The starting design is a helical minibinder of 91 residues that sits against the C-terminal helix and tail of its target, a heavy metal transport/detoxification protein from Pseudomonadota. Every structure and every effect on binding described here is computed, not measured.

Target sequence, possibly one domain of the protein: MQLTIDVENIKCGGCAGSIKKGLSEDPRVQSVEVDVAEGRVSVEAGEDIRAELVARLTKLGYPEKGSVEGMQALKAKAKSFVSCAVGRMGDDK

Starting binder sequence: SLERAARRVFAIPDREERRTNTVNLLIEGPDAIVPVVARFAIANGYARSYARLFRMDIDMLEADGEDSIYVRRYLRRLRLAVRLLRRALNQ

Predicted structure:
Amino acid sequence: MQLTIDVENIKCGGCAGSIKKGLSEDPRVQSVEVDVAEGRVSVEAGEDIRAELVARLTKLGYPEKGSVEGMQALKAKAKSFVSCAVGRMGDDK
Amino acid sequence: SLERAARRVFAIPDREERRTNTVNLLIEGPDAIVPVVARFAIANGYARSYARLFRMDIDMLEADGEDSIYVRRYLRRLRLAVRLLRRALNQ
Repeated sequence: MQLTIDVENIKCGGCAGSIKKGLSEDPRVQSVEVDVAEGRVSVEAGEDIRAELVARLTKLGYPEKGSVEGMQALKAKAKSFVSCAVGRMGDDK
Repeated sequence: SLERAARRVFAIPDREERRTNTVNLLIEGPDAIVPVVARFAIANGYARSYARLFRMDIDMLEADGEDSIYVRRYLRRLRLAVRLLRRALNQ
């Protein structure tokens, strides 16, 4: 079944990669597509796991649109930046 | 205490988790957290990487253009942290 979630904070292809990797760890997920321009995540899954996918996306820094405001929205945005930066920076030094 | 909070965050071995928790301290904490975070980053040898991380965050937030009290406060804190870290790197 196809599950579609509109999310905040997708800025580039690096974000798409992080989302695909993060969601594919669930064995019920068959495929993940990310539309960067629309901020849309589409998941083919063997069962209805939308609530679990929304929770996972939120933890990754990509909450469903309209679900967070204020300081929590900033925290999610900052987390998505950290995830993107990890792939680009490499080591701690 | 601020030092205890920073010590706990900088003890996290996973790089991505540590960096996420660090920016959360800068978002949620008082202004006084900023020099504490800088000091722990320097002490752990992360001055260069954290200065780069915070600069990237500044650039992305400025490009995003959102103007809220939370974003303005966070940007101010990031800029101070970068200044402190770069100063240490020039020692």

At one end of the interface, binder I27, Y70 and Y74 cover a nonpolar patch around target M71, L74 and A78. Nearby, binder E28, D64 and E66 form salt bridges with the target lysines K11, K75 and K77. The binder's fourth helix runs past target F81 and M89, and at the far end the arginines of its second helix meet the target's tail, which carries the acidic D91 and D92. Each step is compared with the baseline, the best design up to that point, and all substitutions are in the binder.

Step 1, I27L, ranks about level with the starting design. Leucine touches the same target residues from the second helix as isoleucine does, M71, L74 and K75, so the patch appears to accept either shape of this hydrophobic side chain. The baseline keeps I27.

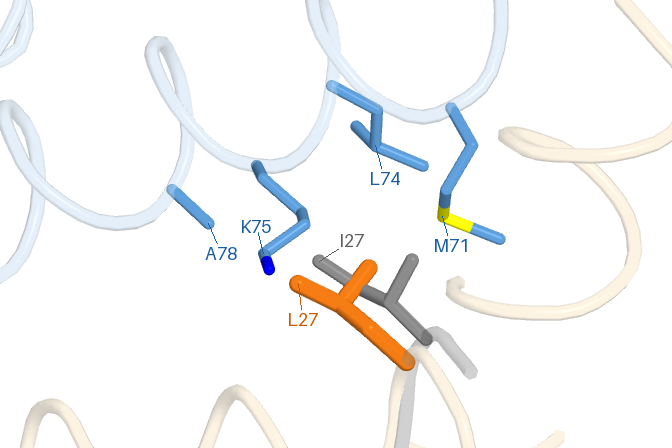
I27L beside target M71, L74, K75 and A78, with the old side chain gray, the new one orange and the target's residues blue. Dashes in these pictures mark polar contacts in a single prediction; the description keeps to bonds found in a majority of the models.

In step 2, Y70L leaves predicted binding about the same and is not kept. Both side chains rest against target G70 and M71 from the fifth helix, which suggests that neither the ring nor the hydroxyl of tyrosine is essential here.

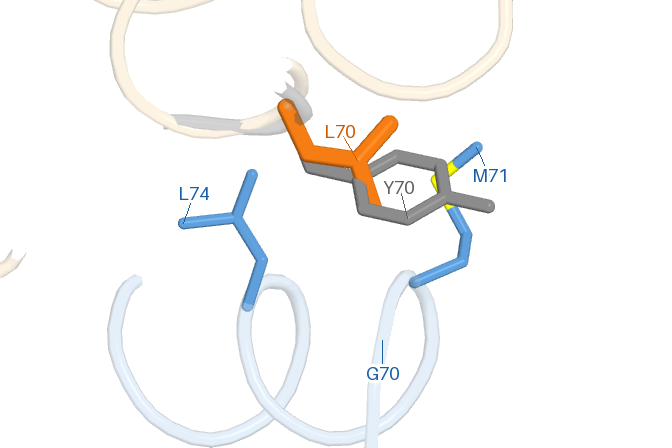
Y70L with target G70, M71 and L74.

Step 3, D57F/Y74F, is expected to enhance affinity. In the fourth helix, binder D57 places a carboxylate against the ring of target F81, whereas phenylalanine reaches target A78 and V82 as well. Binder position 74, now without its hydroxyl, stays on target L74 but lets go of A78. Replacing a charge with a hydrophobic ring on this nonpolar surface is a plausible source of the gain, although the two substitutions cannot be credited separately. Both enter the baseline.

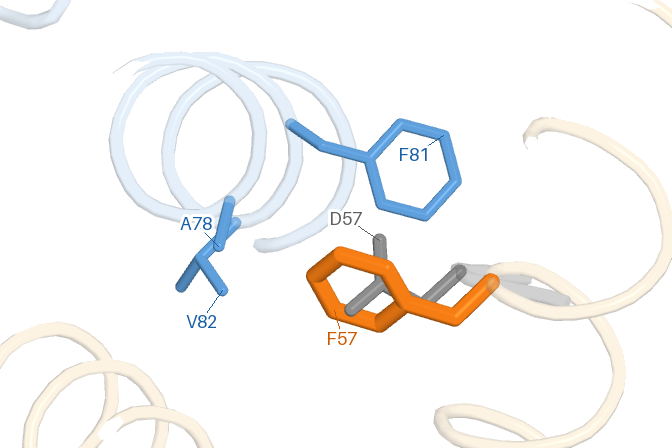
D57F with target A78, F81 and V82.

With M56F in step 4, the design ranks lower. Methionine in the fourth helix lies against target F81 and M89. Phenylalanine keeps F81 and reaches target C84, A85 and R88, but loses M89. A flexible chain may follow this surface better than a rigid ring, even one that finds new neighbours. Binder M56 stays.

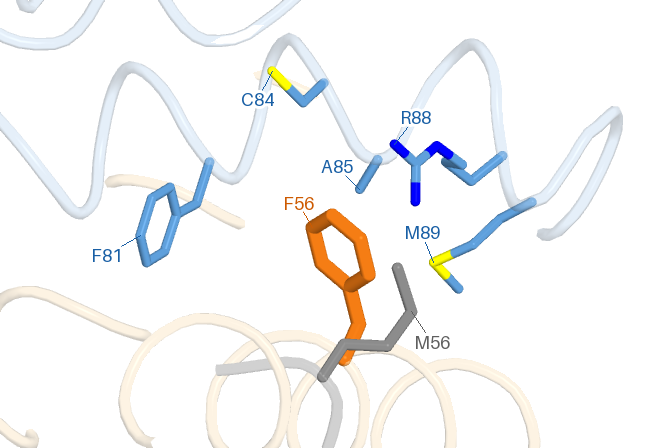
M56F among target F81, C84, A85, R88 and M89.

Step 5, Y50R, makes no real difference to the ranking. The tyrosine, in the fourth helix, only grazes target D91, while arginine forms a hydrogen bond to the backbone of target K93. Binder R18 meanwhile loses its salt bridge to target D91, so the tail contacts seem to be exchanged without net benefit. The baseline is unchanged.

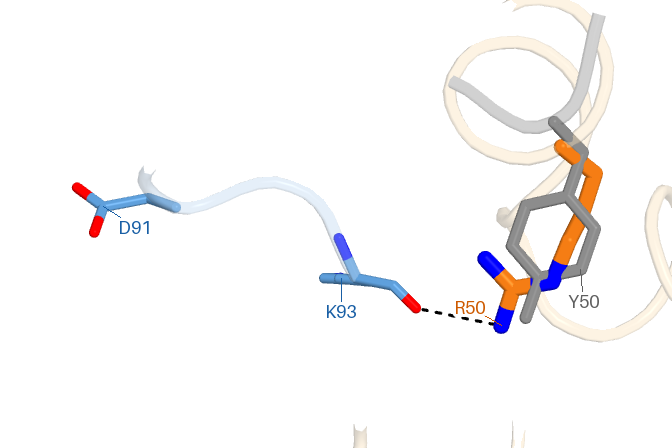
Y50R near target D91 and K93.

G45Y/Y46H, in step 6, also ranks alongside the baseline. The loop glycine lies at the fringe of target D92 and K93, and the much larger tyrosine finds no lasting contact. Next door, histidine retains the contact of binder Y46 with target K93 but not that with D91. Neither substitution is carried forward.

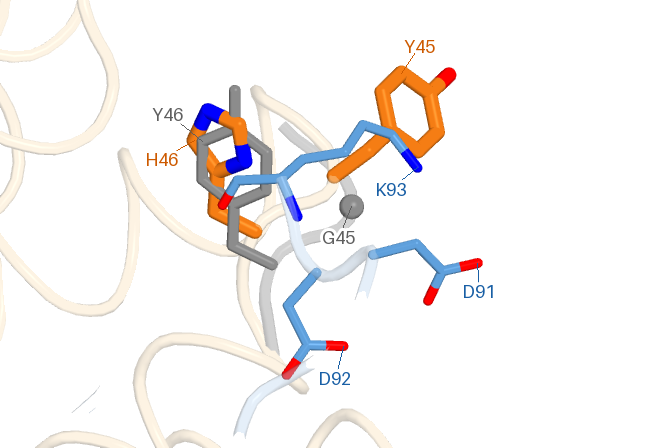
G45Y/Y46H with target D91, D92 and K93.

Step 7, N44E, is expected to leave affinity much as it is. Binder N44, in the third helix, has a backbone hydrogen bond to target K93, while glutamate merely brushes that residue. The added negative charge forms no salt bridge with the lysine, and N44 is retained.

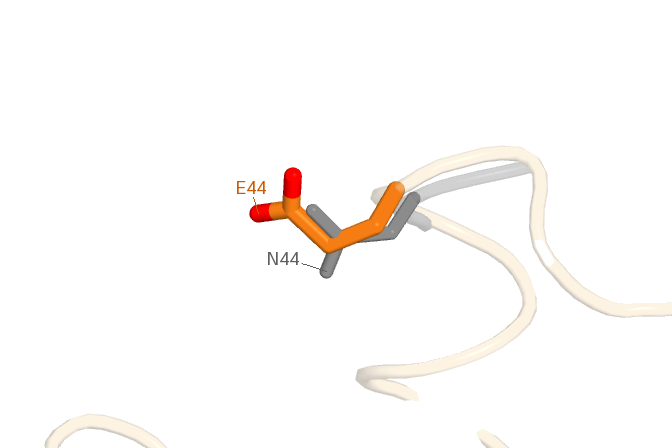
N44E, with no target residue close enough to be drawn.

In step 8, M60R makes the design more likely to bind, by the model. Methionine in the fourth helix contacts target K77 and F81, and arginine keeps both while extending to target K11. That puts two positive charges close together, which is normally unfavorable. The longer reach may outweigh the repulsion, perhaps helped by the nearby acid of binder D64, though hydrogen bonds to the target's tail also rearrange. R60 joins the baseline.

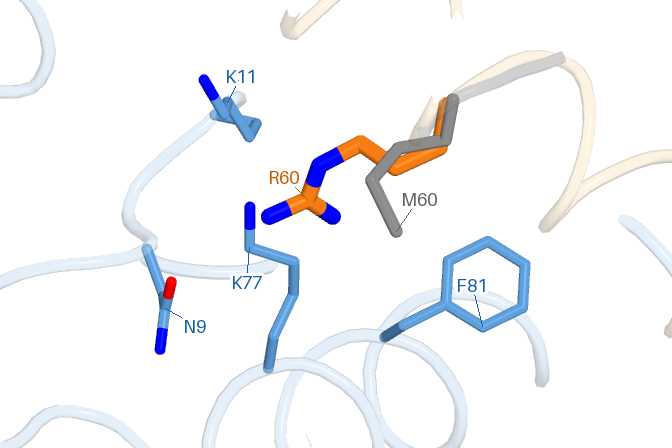
M60R with target N9, K11, K77 and F81.

Step 9, R15A/F57N, ranks far worse. Binder R15, in the second helix, hydrogen bonds to the backbone of target G90, D91 and D92, which an alanine side chain cannot do. At binder position 57, asparagine still touches target F81 but gives up K77 and A78. The design thus loses both a polar hold on the tail and hydrophobic cover on the target helix, and either or both could account for the drop. The pair is discarded.

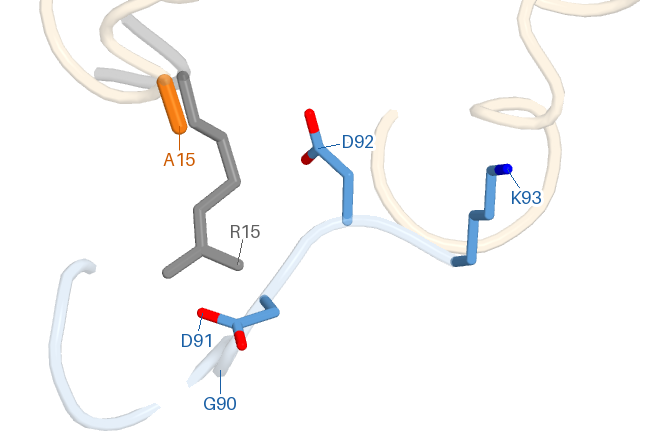
R15A beside target G90, D91, D92 and K93.

S49R in step 10 has little effect on predicted binding. Serine in the fourth helix sits against target D92, whereas arginine lies along target D91 and K93. Binder R15 and R19 gain salt bridges to target D91, but R15 loses hydrogen bonds to the tail's backbone. This looks like another even trade, and S49 remains.

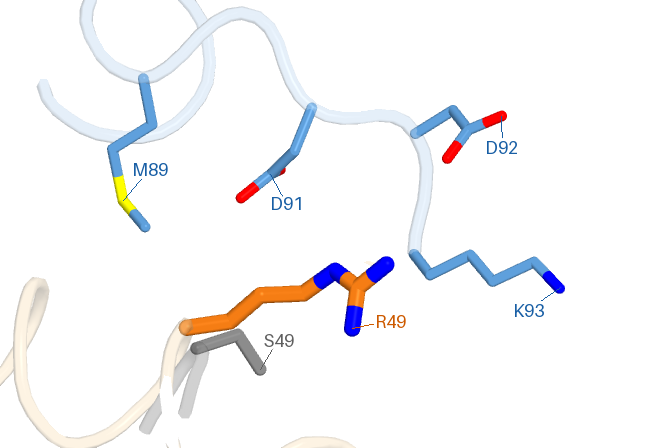
S49R with target M89, D91, D92 and K93.

Step 11, A11R, ranks about the same and is not adopted. Neither residue makes a lasting contact with the target from this site in the first helix, so the new charge apparently has nothing to act on.

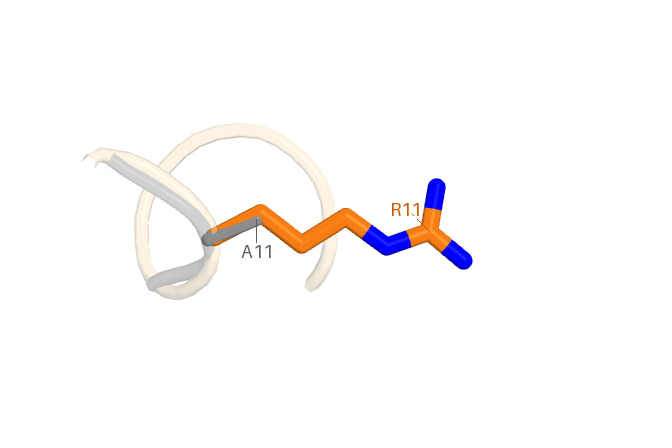
A11R, with no target residue near enough to be shown.

With F74M in step 12, the design ranks higher. Methionine in the fifth helix contacts target L74 just as phenylalanine does, and elsewhere binder R60 loses touch with target F81. These contacts do not explain the gain, though a flexible side chain might fit the leucine more comfortably. Binder M74 is carried forward.

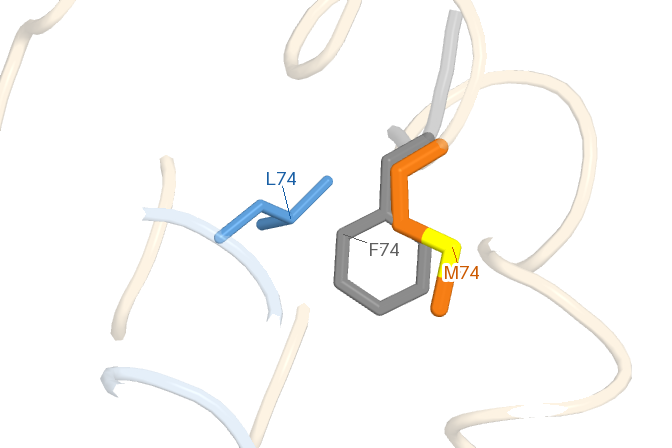
F74M against target L74.

Step 13, L53F/D64E, is expected to reduce affinity sharply. Both sites are in the fourth helix. Binder L53 spans target F81 and M89, while phenylalanine trades M89 for V82. Glutamate at binder position 64 preserves the salt bridges to target K11 and K77 and also leans against K11. The bulkier ring or the longer acid may shift how the helix sits, and binder R15 does lose its contacts with target D92 and K93. The cause is not isolated, and neither substitution is kept.

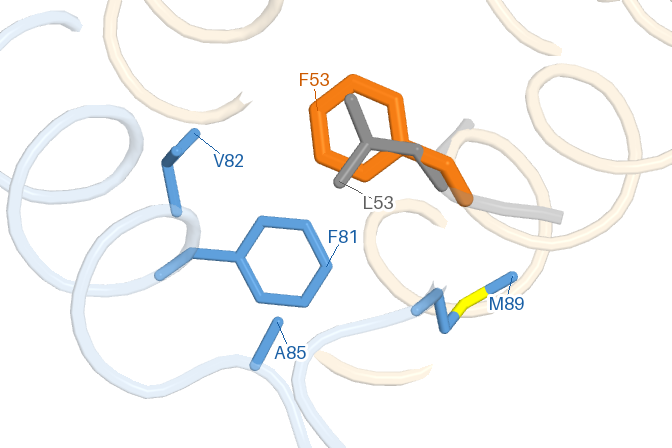
L53F with target F81, V82, A85 and M89.

In step 14, I27S/L53F ranks worse than the baseline. Serine scarcely reaches target M71, L74 and K75, which isoleucine covers, and binder F53 again moves from target M89 to V82. Lost hydrophobic contact is a reasonable explanation at either site. L53F appears in two lower-ranking pairs, which casts suspicion on it without showing what it does alone. The baseline stands.

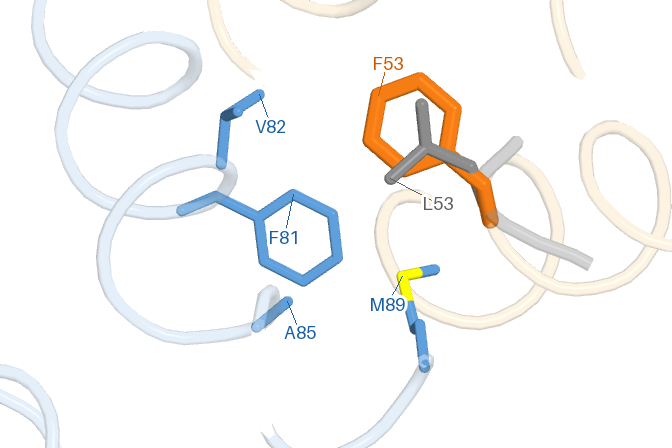
L53F, from the I27S/L53F pair, beside target F81, V82, A85 and M89.

Step 15, Y46R/R60T, is less likely to bind, by the model. Arginine at binder position 46 touches target K93 as tyrosine does. The contacts change more at position 60: in the baseline, binder R60 hydrogen bonds to target N9 and lies against K11 and K77, while the short threonine only skims target F81. That fits the value of reach suggested by step 8, although Y46R may contribute. Both are dropped.

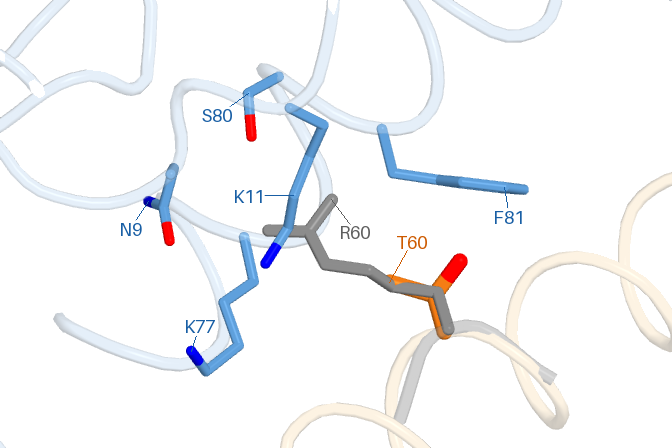
R60T with target N9, K11, K77, S80 and F81.

I27T, in step 16, ranks far lower. Threonine is branched like isoleucine but smaller and polar, and it keeps target L74 and K75 while losing M71. Since leucine is tolerated and the design with serine also falls, this position probably needs a large nonpolar side chain. The contacts do not explain why threonine alone costs more than the pair containing serine. Binder I27 stays.

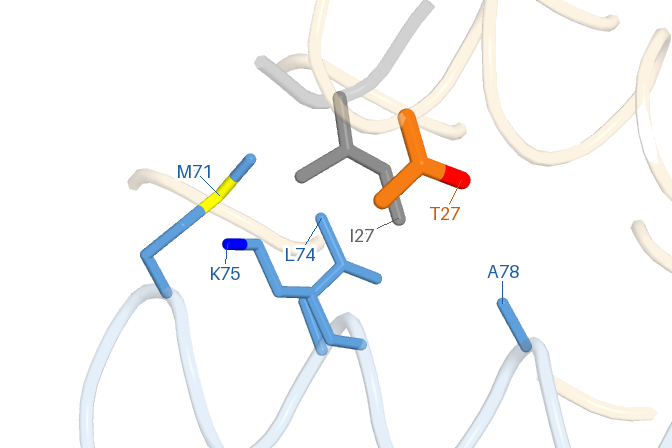
I27T beside target M71, L74, K75 and A78.

Step 17, Y46I, leaves the ranking essentially unchanged. Isoleucine contacts target K93, as tyrosine, histidine and arginine all do from this position, so that contact seems to ask little of the side chain. The baseline keeps Y46.

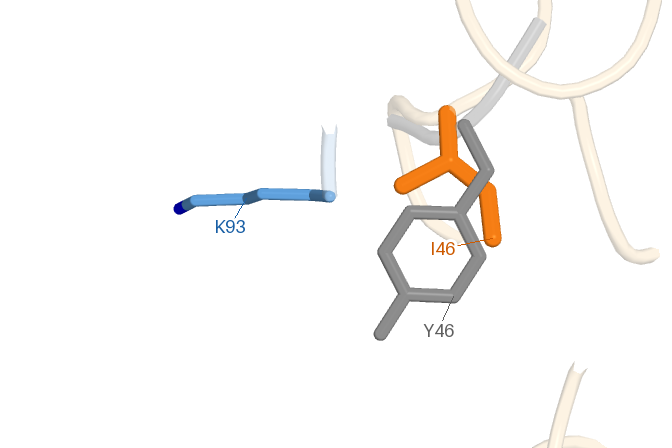
Y46I next to target K93.

In step 18, E28R is expected to reduce affinity. Glutamate in the second helix forms a salt bridge with target K75. Arginine loses it and is left with only a glancing contact to target M71. Reversing the charge opposite a lysine is the likely cost, and E28 is retained.

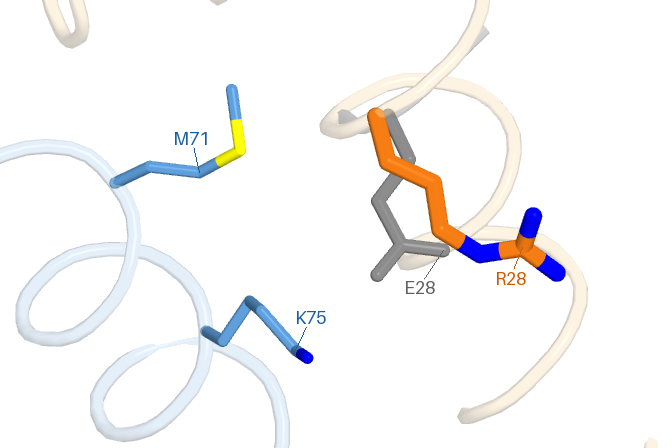
E28R with target M71 and K75.

Step 19, D64S, ranks worse and is not kept. Aspartate pairs with target K11 and K77, whereas serine has no lasting contact with the target. Binder R60 no longer holds its charge close to target K11, but any relief from that appears too small to make up for the lost salt bridges.

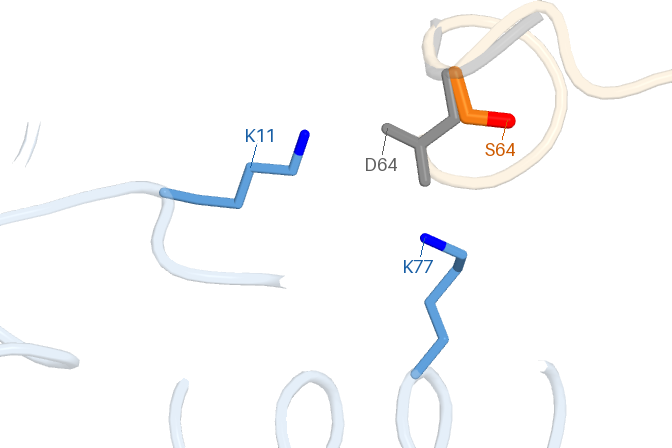
D64S with target K11 and K77.

The best design overall is the baseline set in step 12, which differs from the start by D57F/M60R/Y74M. It ranks far better than the starting design, and its interface is predicted with confidence.

Final binder sequence: SLERAARRVFAIPDREERRTNTVNLLIEGPDAIVPVVARFAIANGYARSYARLFRMFIDRLEADGEDSIYVRRMLRRLRLAVRLLRRALNQ

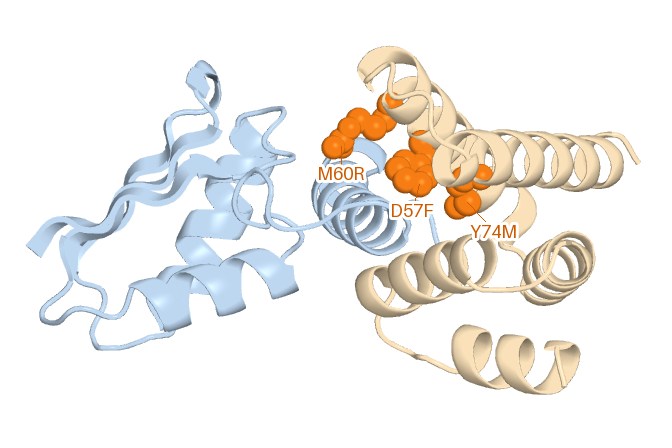
The whole final complex, with the target pale blue, the binder pale orange and the side chains that differ from the start shown as orange spheres.

The predictions favor a binder that covers the target's C-terminal helix with hydrophobic side chains. Binder position 27 suits isoleucine or leucine against target M71, L74 and K75, and position 74 does better with methionine than phenylalanine. Binder F57 covers target K77, A78 and F81, although its support comes only from paired substitutions. Binder L53 and M56 link target F81 to M89, and larger rings there are best avoided, with direct evidence at 56 and only paired evidence at 53.

Around that core, the predictions favor acids facing the target's lysines: binder E28 for target K75, and binder D64 for target K11 and K77. A long arginine at binder position 60, reaching target N9 and K11, is preferred despite the like charge. Binder R15 and R19 hold the backbone of the target's tail, but substitutions confined to nearby binder positions 44, 45, 46, 49 and 50 bring no predicted gain. The clearest things to avoid are a small polar residue at binder position 27, a positive charge at 28, phenylalanine at 56 and the loss of the acid at 64.